Nanobody recognition of human dual specificity protein phosphatase 26

A protein surface that mixes hydrocarbon, charged side chains and exposed backbone poses a problem of balance. A binder must cover the nonpolar parts while compensating any polar groups that it deprives of water. The phosphatase domain of human dual specificity protein phosphatase 26 presented such a surface to a nanobody.

Target sequence: NHADEVWPGLYLGDQDMANNRRELRRLGITHVLNASHSRWRGTPEAYEGLGIRYLGVEAHDSPAFDMSIHFQTAADFIHRALSQPGGKILVHCAVGVSRSATLVLAYLMLYHHLTLVEAIKKVKDHRGIIPNRGFLRQLLALDRRLRQ

Starting nanobody sequence: EVQLVESGGGLVQPGGSLRLSCAASGFNFGIRVMSWVRQAPGKGLEWIGRISFFGITAYNPSLKSLVTISRDNSKNTLYLQMNSLRAEDTATYYCARTILKIGEDGYYPFEFDYWGQGTTVTVSS

In silico complex, binder last:
Amino acid sequence: NHADEVWPGLYLGDQDMANNRRELRRLGITHVLNASHSRWRGTPEAYEGLGIRYLGVEAHDSPAFDMSIHFQTAADFIHRALSQPGGKILVHCAVGVSRSATLVLAYLMLYHHLTLVEAIKKVKDHRGIIPNRGFLRQLLALDRRLRQ
Amino acid sequence: EVQLVESGGGLVQPGGSLRLSCAASGFNFGIRVMSWVRQAPGKGLEWIGRISFFGITAYNPSLKSLVTISRDNSKNTLYLQMNSLRAEDTATYYCARTILKIGEDGYYPFEFDYWGQGTTVTVSS
């Protein structure tokens, strides 16, 4: 629906889910990663009352944007969230899924040693994984570096 | 253990060129963002630029025309090419492993978790 569990404790969702205080509480979300953060808006106020840890990365959904600068930071945050007892994380964009899916795939490759193909298969298309062509090239480059 | 070792510094005449190297070990260099930073005598740190593992660069706008950052992932080496050097480019030059902290509090997005010891460049007539 508005969020799908694509890996144990790891949710891919949309902005409506990220804004839905009741659903975040119901799912037990402890961390939010916003893959489309605007640096001038700060942390959403709704999260402070829920004890939710927040990370925003500034990214444009454009093949020319270098998403790879965020791979390690995002992967570390996801890993930290999922390593805590009861930790659950929502990874989302304001629009679309390209940026958020890219960061989730990078996480699976960095921390669970999946190839890009394996990571895509694990996340599967019921959430509509659609990294743009440039992000796919960056993920392929990561895949090659990790195989060395 | 993470090590970053800069080399290639020295004395150069104004208008000259110099290429600095940074040998990396103890981590997977091929997937990390790297930066060059310099410190002129009596001055604070000045970020020169960064390069992603994918090879895309970003530069301090004031230095963009004077420098080029590149990397050779097969040799675990980061490079800084400097051209048309001036006396004001005299500084100690450091390579640093870079983490971008974007989305927190709105402040500067870079954090450098490991640094080299630096290599000194002197530009004098």

Structures and outcomes alike were computed: each verdict came from a model's assessment of a predicted interface, not from an experiment. Numbering runs sequentially along each chain and follows no antibody scheme. Each mutant was made from, and compared with, the best design so far, called the reference.

All three binding loops of the starting nanobody met the target. CDR1 lay against helical residues including I69, Q72 and L142, CDR2 reached from D66 to the helix spanning R137 to R145, and CDR3 touched I69 and T73.

The first mutant carried F54Y in CDR2, where the phenylalanine rested against target R137, Q138 and A141. The mutation was computed to be neutral and was not kept. Tyrosine met the same residues, probably because it retained the ring, while new CDR3 contacts with target T43, R53 and T73 brought no net benefit.

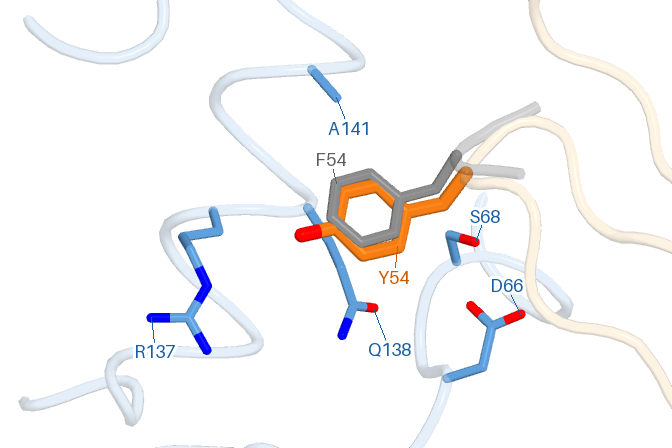
F54Y is shown with target D66, S68, R137, Q138 and A141, the old side chain in gray, the new in orange and the target's residues in blue. Throughout, dashed lines are the polar contacts of just the one model drawn; the description keeps to bonds found in a majority of the models.

R32Y in CDR1 was combined with G103T in CDR3. The arginine had lain against target Q72, whereas the glycine had no regular partner. Together they were computed to be unfavorable. The nanobody could no longer be placed reliably, and the loss could not be assigned to either mutation.

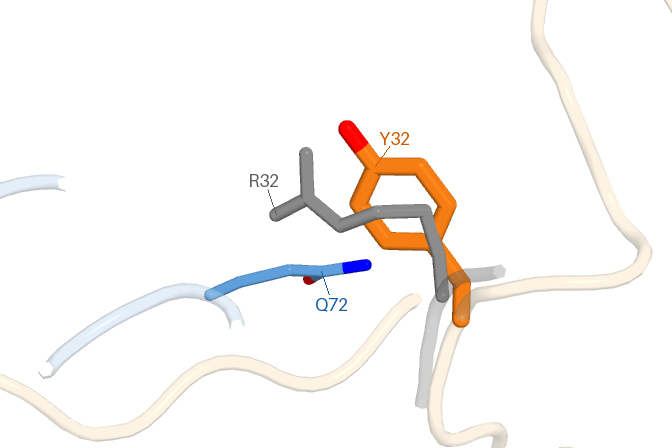
R32Y is shown with target Q72.

L100Y and P109G both altered CDR3. The leucine had touched target I69 and hydrogen-bonded through its backbone to target T73, while the proline made no consistent contact. The computed effect was strongly unfavorable, leaving the binding geometry uncertain. A bulky ring may have crowded the interface, or exchanging proline for glycine may have loosened the loop.

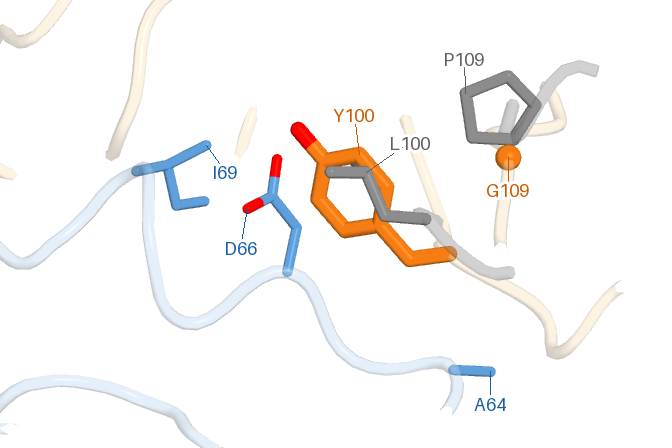
L100Y and P109G are shown with target A64, D66 and I69, the old binder superimposed on the new pose.

Another mutant joined G30W with F53N. Binder G30 had only grazed target R145, but binder F53 sat among target S68, F71, A141, L142 and R145, bridging helical segments. This pair was computed to be highly unfavorable. No dependable pose emerged. A small amide would be a poor substitute for a ring in that largely nonpolar recess, although the added tryptophan could also have interfered.

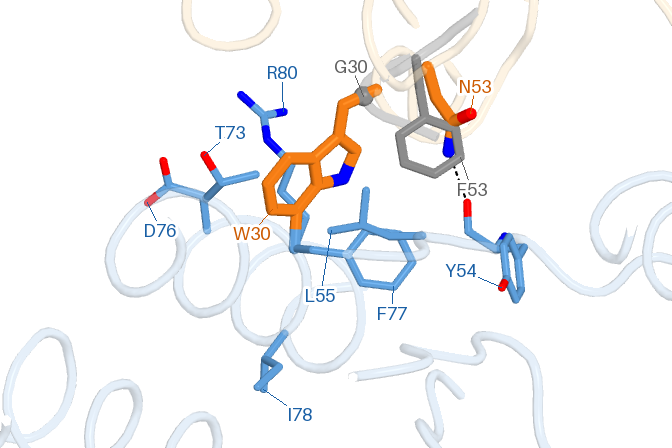
G30W and F53N appear with target Y54, L55, T73, D76 and F77, the old binder laid over the new pose.

I31E changed a CDR1 residue that nestled against target L142, R145 and L146. On its own, it was computed to be strongly unfavorable, and the complex became ill defined. The nearby arginine might have offered a salt bridge, but the likely cost of stripping water from a carboxylate beside the leucines appears to have mattered more.

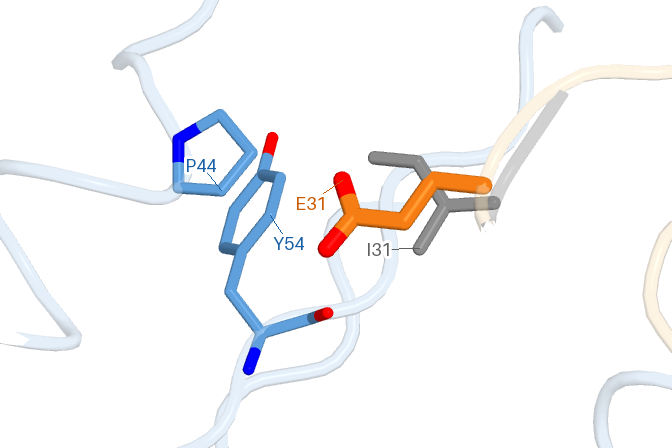
I31E is drawn with target P44 and Y54, the old binder superimposed on the new pose.

I102V shortened a CDR3 side chain that brushed target L55, G56 and E58. The calculation showed essentially no change, so isoleucine stayed. Valine settled against target G56 and V57, binder D105 formed a salt bridge with target R41, and binder Y108 hydrogen-bonded to the backbone of target E58. The loop apparently could rearrange without net gain.

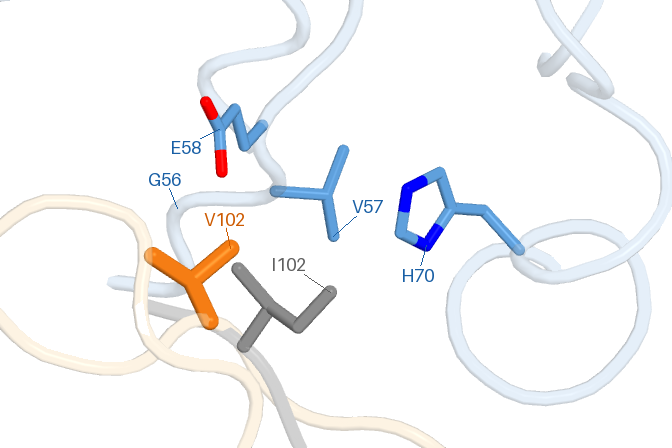
I102V is shown with target G56, V57, E58 and H70.

R32Q and I102W together replaced the arginine beside target Q72 and the same lightly engaged isoleucine. The combination was computed to be very unfavorable. With no trustworthy pose to inspect, the cause remained open: the indole may have been too large, or glutamine may have lacked the reach or charge of arginine.

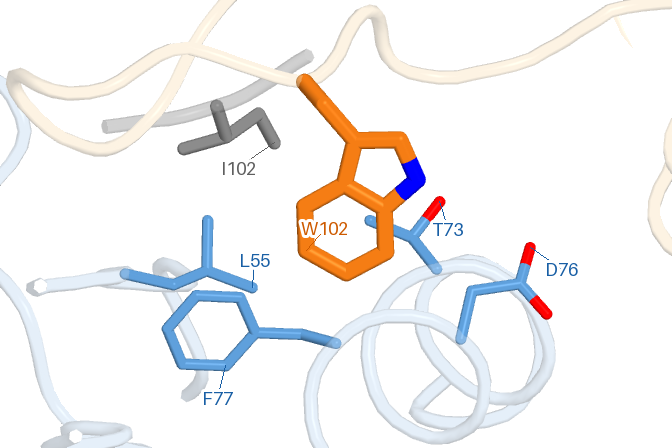
I102W appears with target L55, T73, D76 and F77, the old binder laid over the new pose.

L100G and P109E removed the leucine side chain from target I69 and replaced a proline that had no steady partner. These mutations were computed to be favorable, and both entered the reference. Glycine preserved the backbone hydrogen bond to target T73, while the glutamate made no lasting contact. Between them, the backbone of binder G106 hydrogen-bonded to target H37, and binder Y107 lay against and hydrogen-bonded to target R39. The benefit therefore seemed to come from a reshaped loop, though neither mutation could be credited alone.

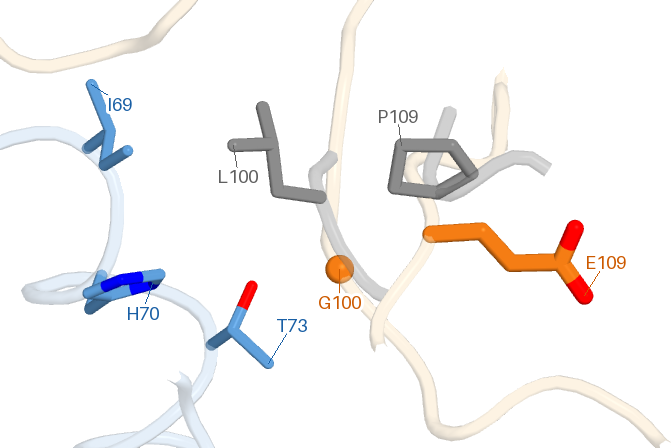
L100G and P109E are shown with target I69, H70 and T73.

On this new reference, S52Y was paired with D105E. The CDR2 serine had hydrogen-bonded to target D66, and the CDR3 aspartate had just reached target R39. A strongly unfavorable effect was computed, with no reliable placement of the nanobody. Tyrosine carries its hydroxyl much farther from the backbone than serine does and probably could not reproduce the bond, although the longer acid may have contributed.

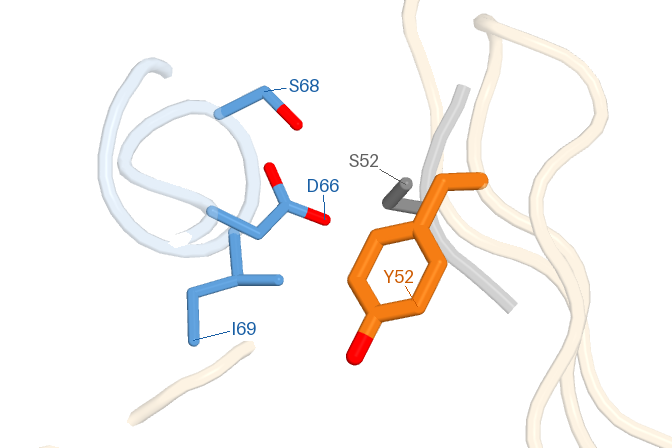
S52Y is drawn with target D66, S68 and I69.

V33T and G100L changed a CDR1 valine that leaned on target I69 and the glycine whose backbone bonded to target T73. The mutant was computed to be unfavorable. Leucine regained its contact with I69 and kept the backbone bond, but threonine scarcely reached I69. Binder R32, F53 and G106 also lost their respective contacts with target Q72, R145 and H37. Either a hydroxyl beside a nonpolar residue or a less flexible CDR3 could have been responsible.

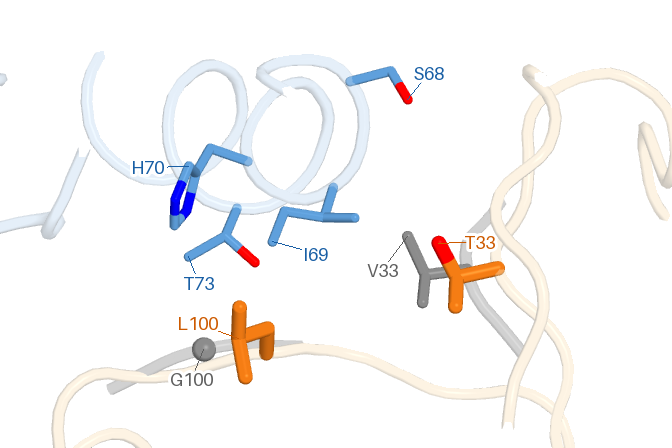
V33T and G100L are shown with target S68, I69, H70 and T73.

S52A removed only the hydroxyl that had bonded to target D66. This mutation was computed to be highly unfavorable and left the pose unresolved. Since alanine adds no bulk, crowding was an unlikely cause, and the result pointed to the hydrogen bond itself as an anchor for CDR2.

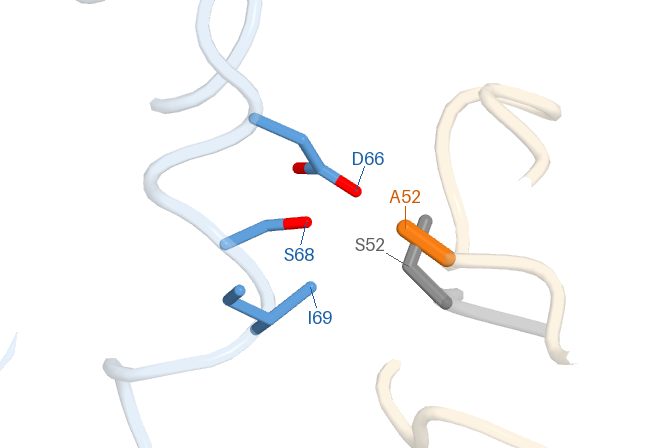
S52A appears with target D66, S68 and I69.

F53T replaced the ring held among target S68, F71, A141, L142 and R145, with no accompanying mutation. The computed outcome was very unfavorable, and no well-defined complex remained. Threonine was presumably too short and polar to fill the recess, which suggested that losing the ring could also have sufficed to explain the earlier F53N pair.

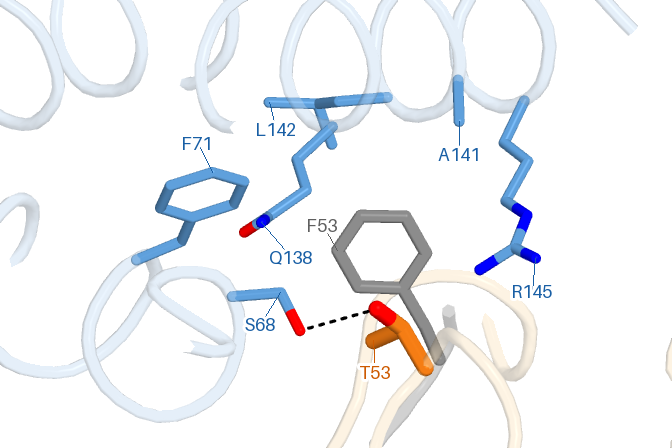
F53T is shown with target S68, F71, Q138, A141, L142 and R145.

R32Y was next made alone, at the arginine that lay along target Q72. It was computed to be unfavorable. Tyrosine made only glancing contact with Q72, and CDR3 traded partners: it gained a salt bridge to target R39 and a backbone bond to target G56, but lost hydrogen bonds to target H37 and R39. The flexible arginine probably fitted this polar spot better than a rigid ring.

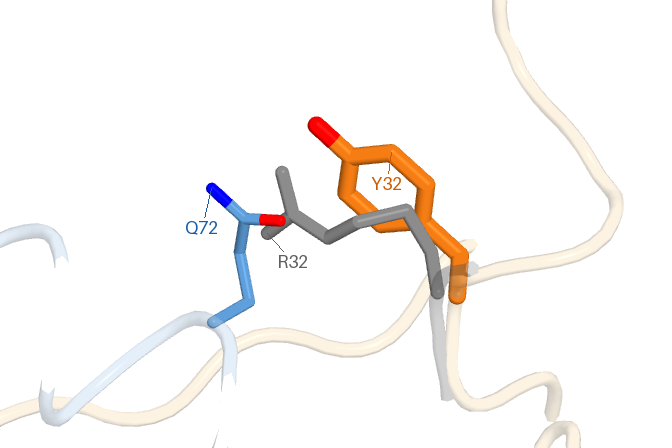
R32Y is drawn beside target Q72.

I102L moved a branch in the side chain that now rested on target H37 and G56. The exchange was computed to be favorable, and this mutant became the reference. Leucine stayed against target H37 and reached target Y54 in place of G56. Because the two isomers are alike in size and hydrophobicity, shape was the likely source of the gain.

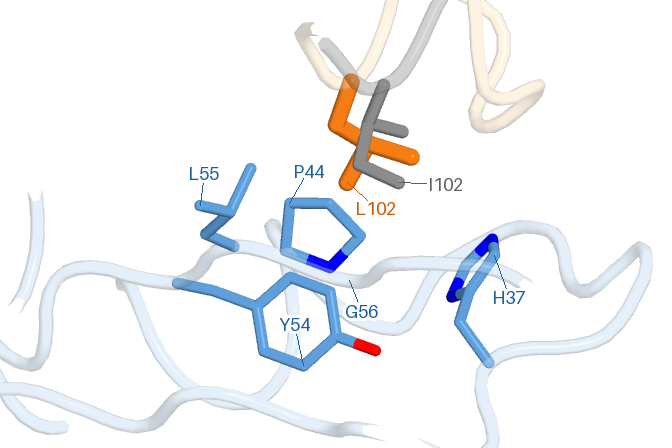
I102L is shown with target H37, P44, Y54, L55 and G56.

F54Y was then repeated in the updated reference, where phenylalanine still covered target R137, Q138 and A141. Here it was computed to be unfavorable. Tyrosine held Q138 and A141 but lost R137, and a new hydrogen bond from binder S52 to target S68 did not compensate. Given the earlier neutral result, tolerance of the hydroxyl seemed to depend on how the rest of the nanobody sat.

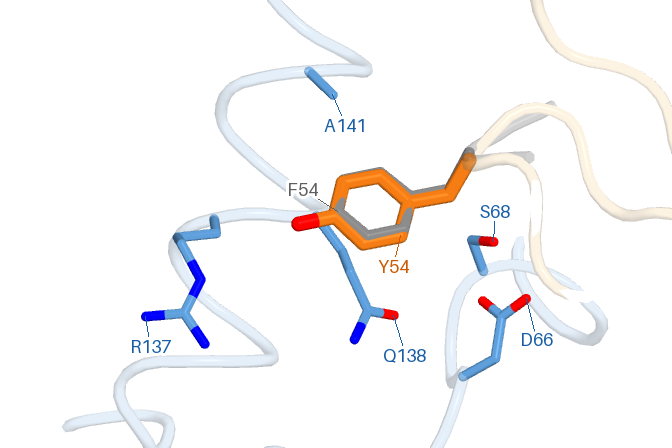
F54Y appears with target D66, S68, R137, Q138 and A141.

I56R introduced a positive charge where a CDR2 isoleucine had touched target D66. It was computed to be probably unfavorable and was not retained. Arginine lay against target A64 and D66 and hydrogen-bonded to the A64 backbone, but it also approached target R137. Repulsion between the like charges may have outweighed the added contacts.

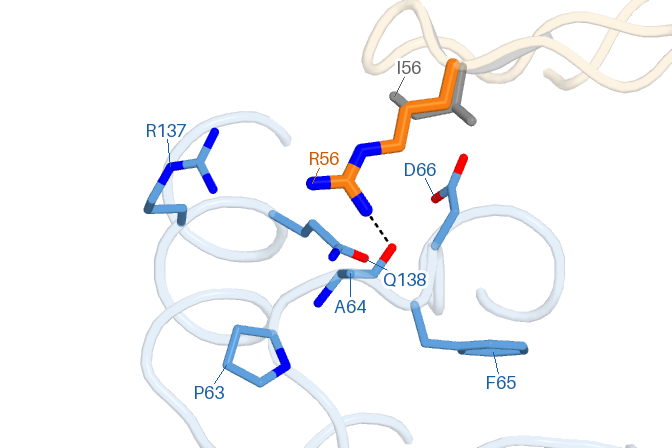
I56R is shown with target P63, A64, F65, D66, R137 and Q138.

F54S put a small polar residue in place of the ring on target R137, Q138 and A141. The result was computed to be strongly unfavorable, with the nanobody's position left in doubt. Tyrosine had been neutral or less damaging here, so a broad surface against the helix appeared to be the main requirement.

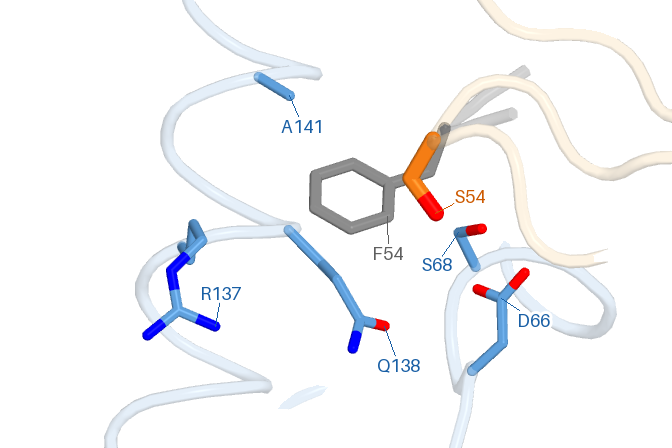
F54S is drawn with target D66, S68, R137, Q138 and A141.

Y108A truncated a CDR3 tyrosine that contacted target V57, E58 and H70 and hydrogen-bonded to the histidine. The mutation was computed to be favorable and was carried forward. The alanine backbone hydrogen-bonded to the backbone of target G56. Binder I99 and F110 gained contacts with target Q72 and I69, respectively, while binder framework residue N73 left target R145. Removing the ring probably let the loop close against the target's strand, a reminder that a side chain with contacts of its own can still obstruct a better arrangement.

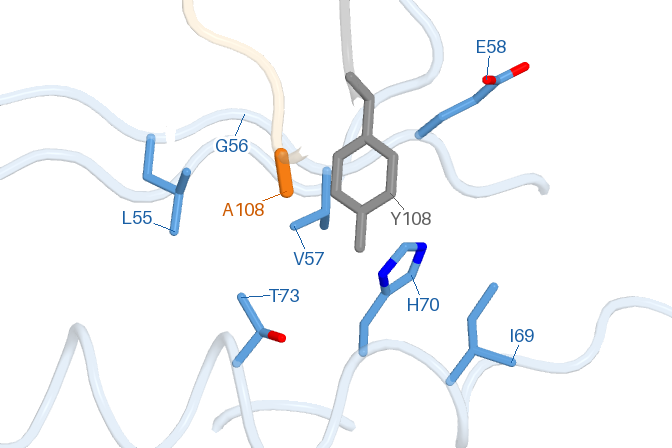
Y108A is shown with target L55, G56, V57, E58, I69, H70 and T73.

This mutant was the best design overall, differing from the start by L100G, I102L, Y108A and P109E, all in CDR3. Its interface was predicted with confidence and computed to be far more favorable than the original.

Final nanobody sequence: EVQLVESGGGLVQPGGSLRLSCAASGFNFGIRVMSWVRQAPGKGLEWIGRISFFGITAYNPSLKSLVTISRDNSKNTLYLQMNSLRAEDTATYYCARTIGKLGEDGYAEFEFDYWGQGTTVTVSS

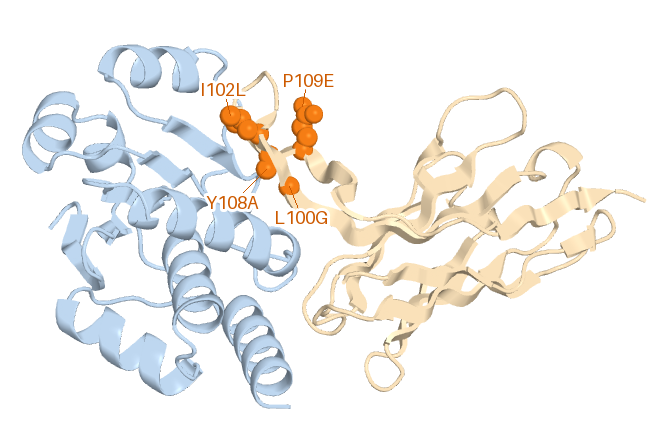
The whole final complex is shown with the target in pale blue, the binder in pale orange and the side chains that differ from the start as orange spheres.

The predictions favored a nonpolar core on the target's helices: binder I31 against target L142, R145 and L146, binder F53 between target F71 and L142, and binder F54 over target R137, Q138 and A141. Beside this core they favored the small hydroxyl of binder S52 for target D66. Arginine was preferred to tyrosine at binder position 32, and the nonpolar binder residues V33 and I56 were retained on less decisive evidence.

In CDR3, the predictions favored a loop able to bring its backbone to the target. Binder G100 bonded to target T73, and binder G106 and A108 to the backbone of target G56. Leucine suited binder position 102, ending up against target L55, while binder D105 and Y107 engaged target R39. The mutations to avoid were those that put charge or small polar groups into the core or removed the serine hydroxyl, and probably those that brought a positive charge near target R137. Where the loop met the target's strand at binder position 108, the computed preference was for a small side chain over an aromatic ring.